User: What surface does this minibinder cover on its target, a spermine/spermidine acetyltransferase from Bacillota?

Target: MNLHLEEVTIKNWRSIAALKANENQQNFIESNAYSLAEWKFVPDFHPKAIYDNNKLIGFAMYGYFKKETRLWLDRFMIDYKYQNKGYGKSSLELLISVMINEYKCNKIYLSTFKDNIGAIKLYEKFGFEFNGEFDENGELIMVLKV

Starting binder: MKLEEMKAWLEIYGKAYEEIAKKLANGEIKTKKQKNSFIKLLDWMEEFLGEFLEEVKKEIKKQ

Predicted complex (target, then binder):
């Protein structure tokens, strides 16, 4: 396993948009095409392709949202073909490391629905904790203090 | 904005719309998040199309 992030480009965006979460997860996260459409008008968040060597396995979108003065992991997904193989944990490790180094922030924020038990359990293993806030969609806001 | 880049954005918005439109046709737009996300996409599409059409008009006038 050799994970790294690459930029979204004219050459790879279709492959990124073709990635699919498991069917039961699709109610909890936006599609990658939706996230790319959002990026045009919310440039604070930066889309990244997640690779294992030459293999596209997932997608993330993160950045410092100036309006809230918070560093967000706004999107994170692993393609269904690569789930339950340790990619979720290893990719989240990589993302946290990259975000801390790039932004020099001591907190990372994310949101998730309370019934997304699998994601919450993963985030808690990394030290994310519910901060008492909910977003406009009723998602729990969780914070990792670094 | 270059023509190739404009085409890519148009395709991105088309793909995003198609995915949501399929759910709408199937009666699968039910949660507050789904409704908010679809409305946001439509607002972004309106703004993008305005920018896109103005850029195409500029290119035509240069001919």
């Amino acid at each position: 396993m050799n994970l790294h992030l690459e930029e979204v480009t004219i050459k790879n965006w279709r492959s990124i948009a073709a990635l699919k979460a498991n069917e039961n997860q699709q109610n909890f996260i936006e599609s990658n095409a939706y996230s790319l459409a959002e990026w045009k008008f919310v440039p604070d968040f930066h889309p990244k392709a997640i690779y294992d060597n030459n293999k596209l396995i997932g997608f993330a979108m993160y950045g410092y949202f100036k309006k809230e003065t918070r560093l967000w992991l706004d999107r994170f997904m692993i393609d269904y073909k690569y789930q339950n193989k340790g990619y979720g944990k290893s990719s989240l490790e990589l993302l946290i490391s990259v975000m801390i180094n790039e932004y020099k922030c001591n907190k990372i924020y994310l949101s998730t629905f309370k019934d997304n038990i699998g994601a919450i359990k993963l985030y808690e293993k990394f030290g994310f904790e519910f901060n008492g806030e909910f977003d406009e969609n009723g998602e729990l806001i969780m914070v990792l203090k670094v | 904005m270059k023509l190739e880049e404009m085409k890519a954005w148009l395709e991105i918005y088309g793909k995003a719309y198609e995915e949501i439109a399929k759910k709408l046709a199937n009666g699968e737009i039910k949660t507050k998040k789904q409704k908010n996300s679809f409305i946001k996409l439509l607002d972004w599409m309106e703004e993008f199309l305005g920018e896109f059409l103005e850029e195409v008009k500029k290119e035509i006038k240069k001919q």

Expert: Two binder helices cover a largely helical patch that includes the target's W13, R14 and much of the stretch from A33 to F41. Loops bearing its E30, E136, N137 and E139 add a polar edge. All structures and binding effects here are computed predictions, not experimental findings.

User: The first step is K15G. Binder K15, in the first helix, rests against target A17 and A33. What happens?

Expert: The design is predicted to bind much more weakly, and no reliable bound arrangement emerges. Glycine removes the carbon chain that lay against those alanines and tends to loosen a helix, so either effect could be responsible.

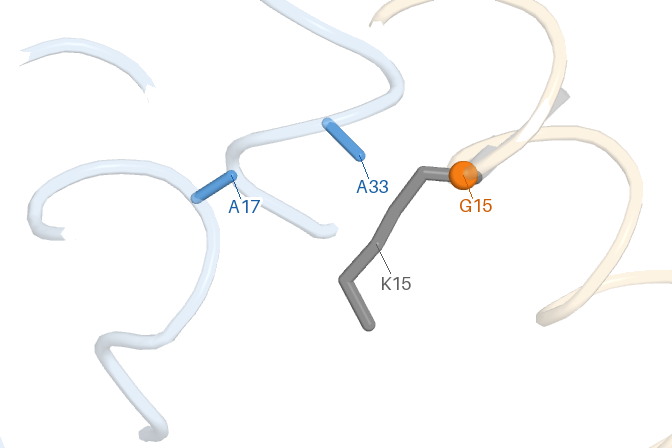
K15G beside target A17 and A33, with the old side chain in gray, the new residue in orange and target residues in blue. The close-ups each come from a single predicted structure, whose polar contacts are dashed; some don't hold up in repeat predictions, and the text doesn't count them.

User: Next door, binder A16 also touches target A33. What does A16I do?

Expert: Predicted binding is far weaker than for the starting design. The complex is too uncertain to read contacts from, but a branched side chain may simply not fit where alanine's methyl group meets the target.

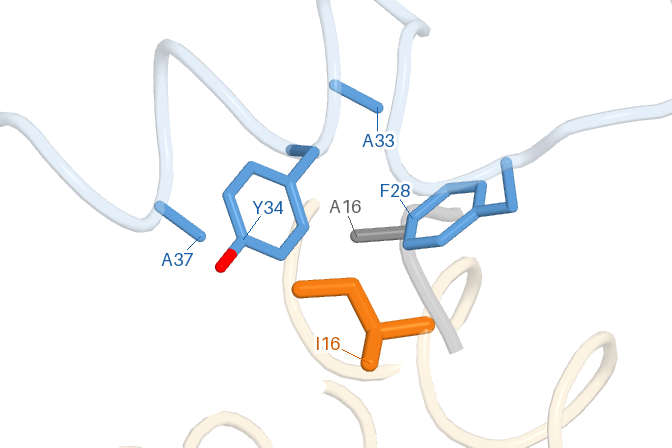
A16I with target F28, A33, Y34 and A37.

User: In the second helix, binder W44 lies against target Y34, E38 and F41. How does W44Y fare?

Expert: It is predicted to bind much more weakly. The tyrosine still meets target E38 and F41, and even hydrogen bonds to E38, but it loses Y34. The new bond apparently cannot replace the reach of tryptophan's double ring.

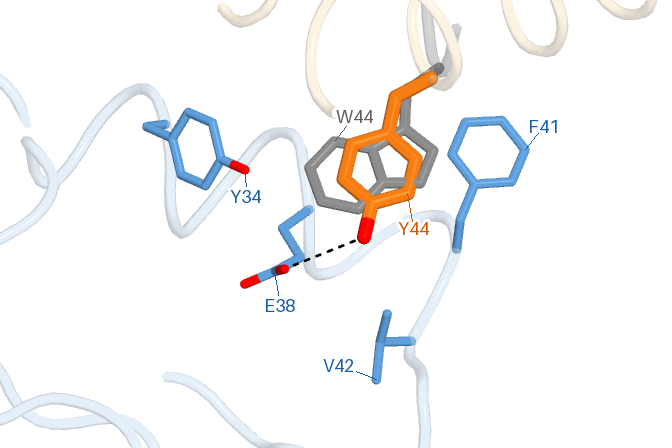
W44Y amid target Y34, E38, F41 and V42.

User: And W44F, replacing the same tryptophan?

Expert: Again, much weaker binding is predicted. Phenylalanine keeps target E38 and F41 and misses Y34, while binder E51 picks up contact with F41. Both single rings lose the same partner, which points to ring size more than to tyrosine's hydroxyl.

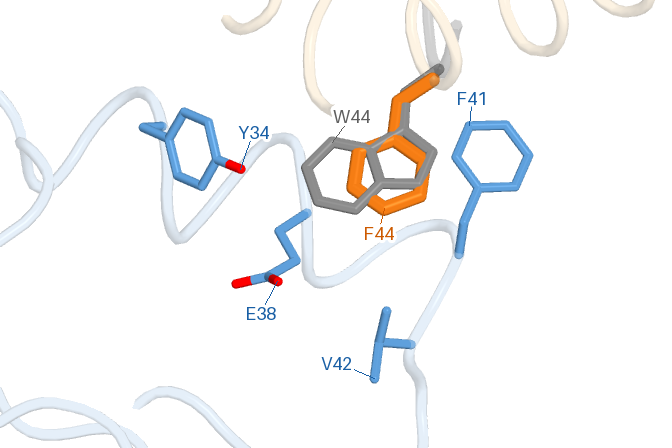
W44F with target Y34, E38, F41 and V42.

User: Binder I20, in the first helix, also touches target Y34. What comes of I20Y?

Expert: This design is predicted to bind more tightly and becomes the best design so far. The tyrosine lies against target Y34, and binder S37 gains a hydrogen bond to target E30. An aromatic ring may offer Y34 a broader face than isoleucine does.

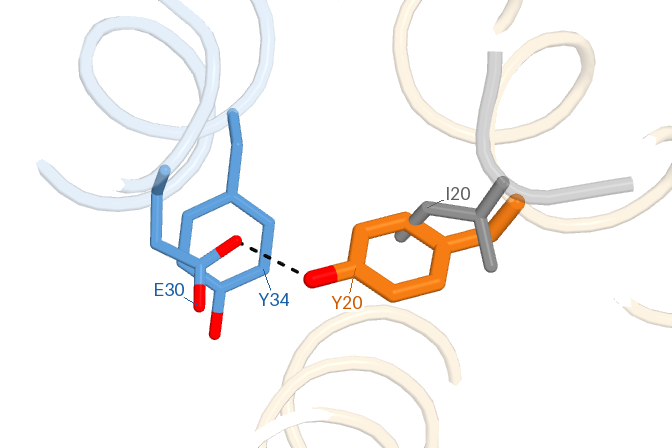
I20Y next to target E30 and Y34.

User: With binder Y20 now against target Y34, what does Y20F change?

Expert: Predicted binding is about the same, so tyrosine stays. Phenylalanine keeps the contact with target Y34, suggesting that the ring supplies the benefit and the hydroxyl adds little.

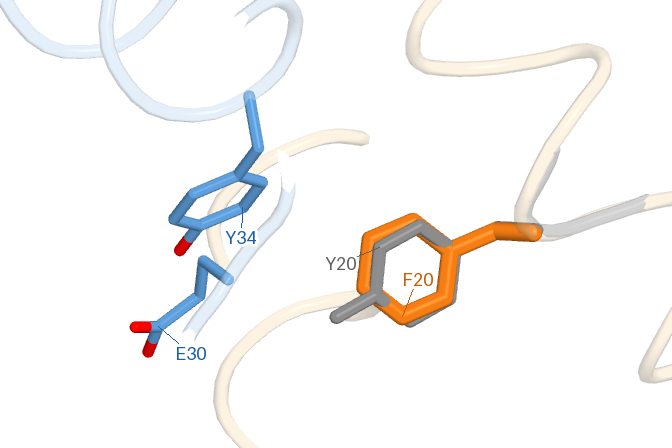
Y20F alongside target E30 and Y34.

User: Binder W9, early in the first helix, leans on target W39 and K40. What about W9Q?

Expert: The prediction is for far weaker binding than the best design so far. Glutamine only grazes target L36, A37 and K40, and the contact with W39 is gone. A smaller polar side chain probably cannot cover the aromatic ring and lysine carbon chain that tryptophan does.

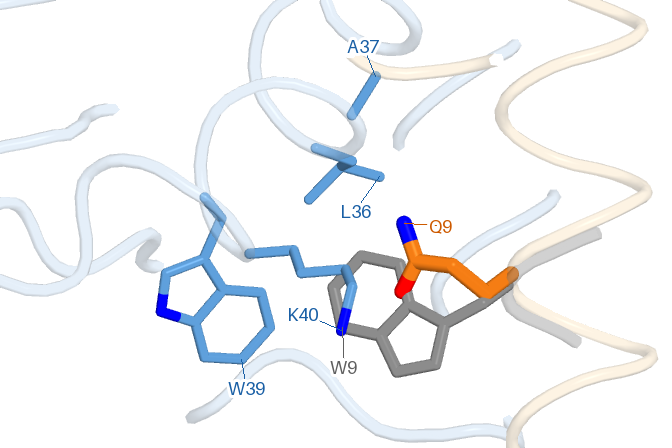
W9Q with target L36, A37, W39 and K40.

User: Its neighbor, binder A8, just brushes target I10 and W13. How does A8E turn out?

Expert: It leaves predicted binding essentially unchanged and is not kept. Yet the glutamate touches target I10, hydrogen bonds to W13 and forms a salt bridge with R14. The cost of stripping water from a charged group may cancel what those contacts provide.

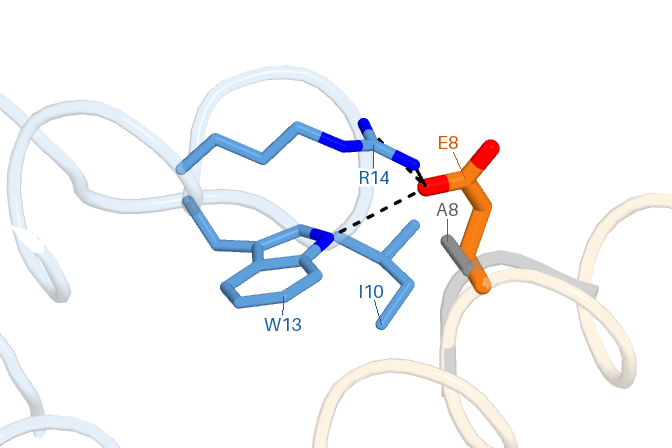
A8E near target I10, W13 and R14.

User: Back at binder W44, with its contacts to target Y34, E38 and F41, what does W44I do?

Expert: The design is expected to bind much more weakly, and it cannot be placed on the target with confidence. Isoleucine is hydrophobic but short and branched. Together with the tyrosine and phenylalanine results, this suggests that the position needs tryptophan's wide, flat surface.

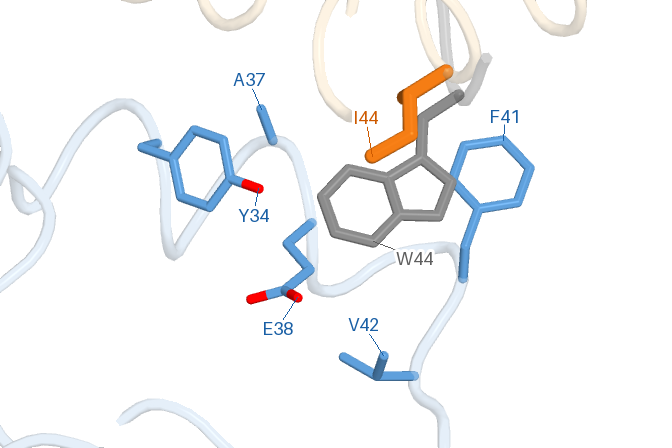
W44I with target Y34, A37, E38, F41 and V42.

User: One turn along, binder F48 sits against target K40 and F41. What is the effect of F48Y?

Expert: It is predicted to bind more weakly. The tyrosine keeps both partners, and binder K33 gains contact with target E30, so the contacts do not explain the drop. The added hydroxyl may be awkward to accommodate there.

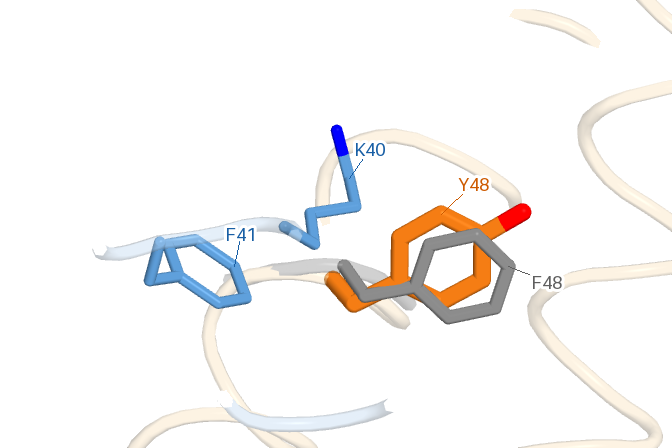
F48Y beside target K40 and F41.

User: Binder S37, in the second helix, hydrogen bonds to target E30, touches Y34 and bonds to that tyrosine through its own backbone. What happens with S37G?

Expert: No real change in binding is predicted, and serine is retained. Glycine keeps only the backbone hydrogen bond to target Y34. The serine side chain therefore seems dispensable, and its bond to E30 is unlikely to explain the earlier gain from I20Y.

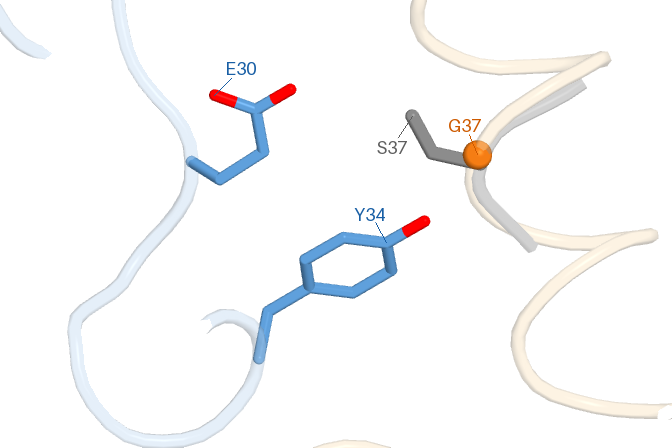
S37G with target E30 and Y34.

User: Binder L41, in the same helix, is another partner of target Y34. How does L41V compare?

Expert: Binding is predicted to weaken. Valine still touches target Y34, and binder W44 gains contact with target A37. However, binder N36 loses its hydrogen bond to target N137, and binder S37 loses its backbone bond to Y34. The shorter side chain, also less suited to a helix, may shift how this helix sits.

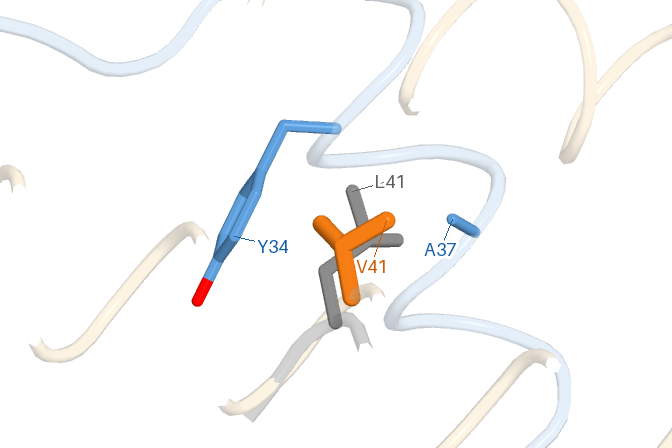
L41V close to target Y34 and A37.

User: Returning to binder K15, against target A17 and A33, what does K15I give?

Expert: Tighter binding is predicted, so K15I joins I20Y in the best design so far. Isoleucine keeps target A33 and trades A17 for W13. Binder A8 also settles against target W13, and binder K33 touches target E30. Given the glycine result, this spot seems to reward nonpolar bulk, with no need for lysine's charge.

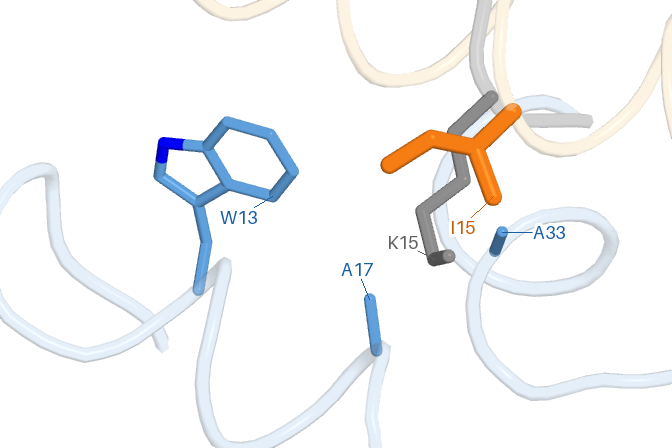
K15I with target W13, A17 and A33.

User: Binder Y17, in the first helix, has no consistent contact with the target. What does Y17F do?

Expert: The two designs are predicted to bind about equally, and tyrosine remains. Phenylalanine makes no lasting target contact either, so removing the hydroxyl probably leaves the interface alone.

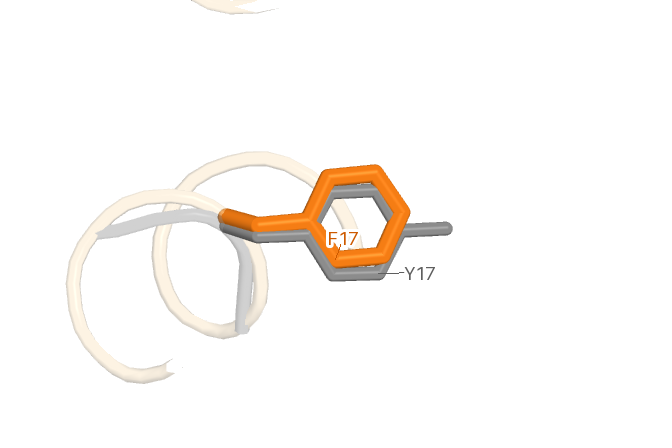
Y17F, with no target residue near enough to be drawn.

User: Binder A8 now rests against target W13. How does A8E fare in this background?

Expert: This time it is predicted to bind more weakly than the best design so far. Glutamate makes the same contacts as before, touching target I10, hydrogen bonding to W13 and pairing with R14. With K15I present, though, it replaces an alanine that already fits against W13, so there may be more to lose.

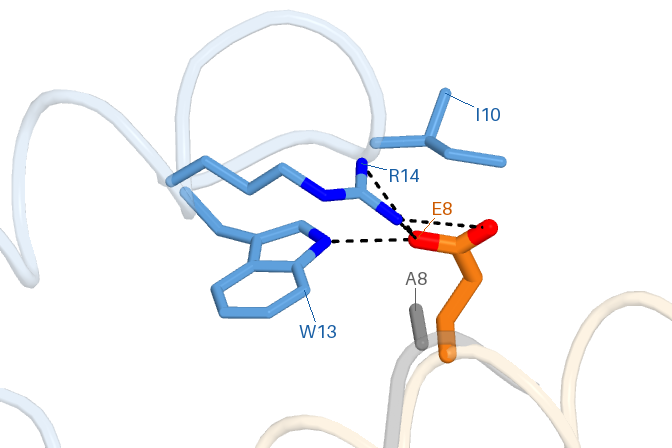
A8E shown with target I10, W13 and R14.

User: What about W9Y, at the binder tryptophan that leans on target W39 and K40?

Expert: The substitution is predicted to weaken binding. Tyrosine keeps target K40 but loses W39, and that lysine gains binder M1 as a partner while losing binder F48. The drop is milder than with glutamine, although the backgrounds differ. A ring probably preserves some coverage, but of the three only tryptophan reaches W39.

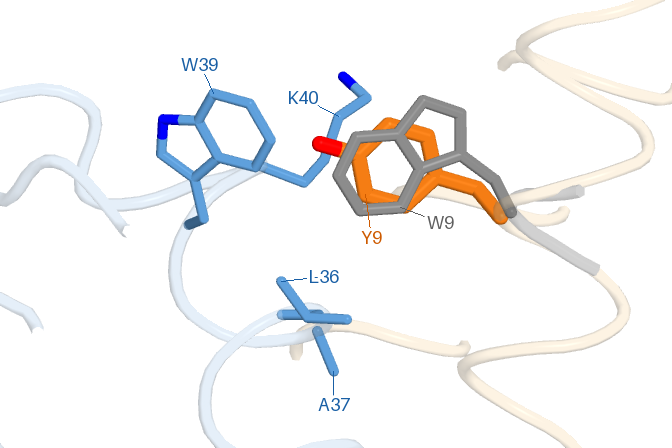
W9Y among target L36, A37, W39 and K40.

User: Binder K32, in the second helix, hydrogen bonds to the backbone of target E136. What follows from K32I?

Expert: Predicted binding holds roughly steady, and lysine is kept. Isoleucine cannot make that bond and only skims target E136 and N137. The bond seems to contribute little, perhaps because water competes for it at this edge.

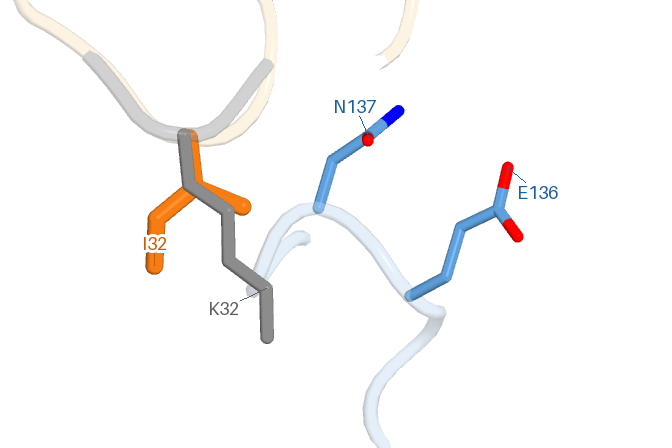
K32I beside target E136 and N137.

User: Which design is best overall?

Expert: The one carrying K15I/I20Y, which is predicted to bind more tightly than the starting design and has a confidently modelled interface.

Final binder: MKLEEMKAWLEIYGIAYEEYAKKLANGEIKTKKQKNSFIKLLDWMEEFLGEFLEEVKKEIKKQ

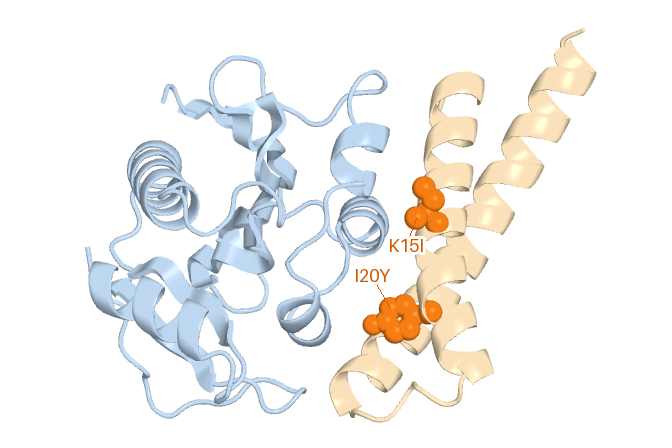
The whole final complex, with the target in pale blue, the binder in pale orange and the side chains changed by K15I/I20Y as orange spheres.

User: What does this target want from a binder?

Expert: The predictions favor close nonpolar coverage of its helical patch. They favor tryptophan at binder position 9, against target W39 and K40, and at position 44, spanning target Y34, E38 and F41. Binder position 15 does best with isoleucine against target W13 and A33, and position 20 with an aromatic ring, tyrosine or phenylalanine, against target Y34. Leucine is preferred to valine at binder position 41, and phenylalanine to tyrosine at 48. Alanine suits binder position 16, and also position 8 once K15I is present.

Binder I12 and Y13 lie on the same patch, and binder E11, K33, K40 and E51 form salt bridges, but none is varied, so their importance is untested. The side-chain hydrogen bonds of binder K32 and S37 appear optional, as does the hydroxyl of binder Y17.

The predictions argue against shrinking either interface tryptophan, placing glycine at binder position 15 or crowding position 16. They also caution against choosing a residue just for its extra polar contacts, since those made by W44Y and A8E bring no predicted gain in binding.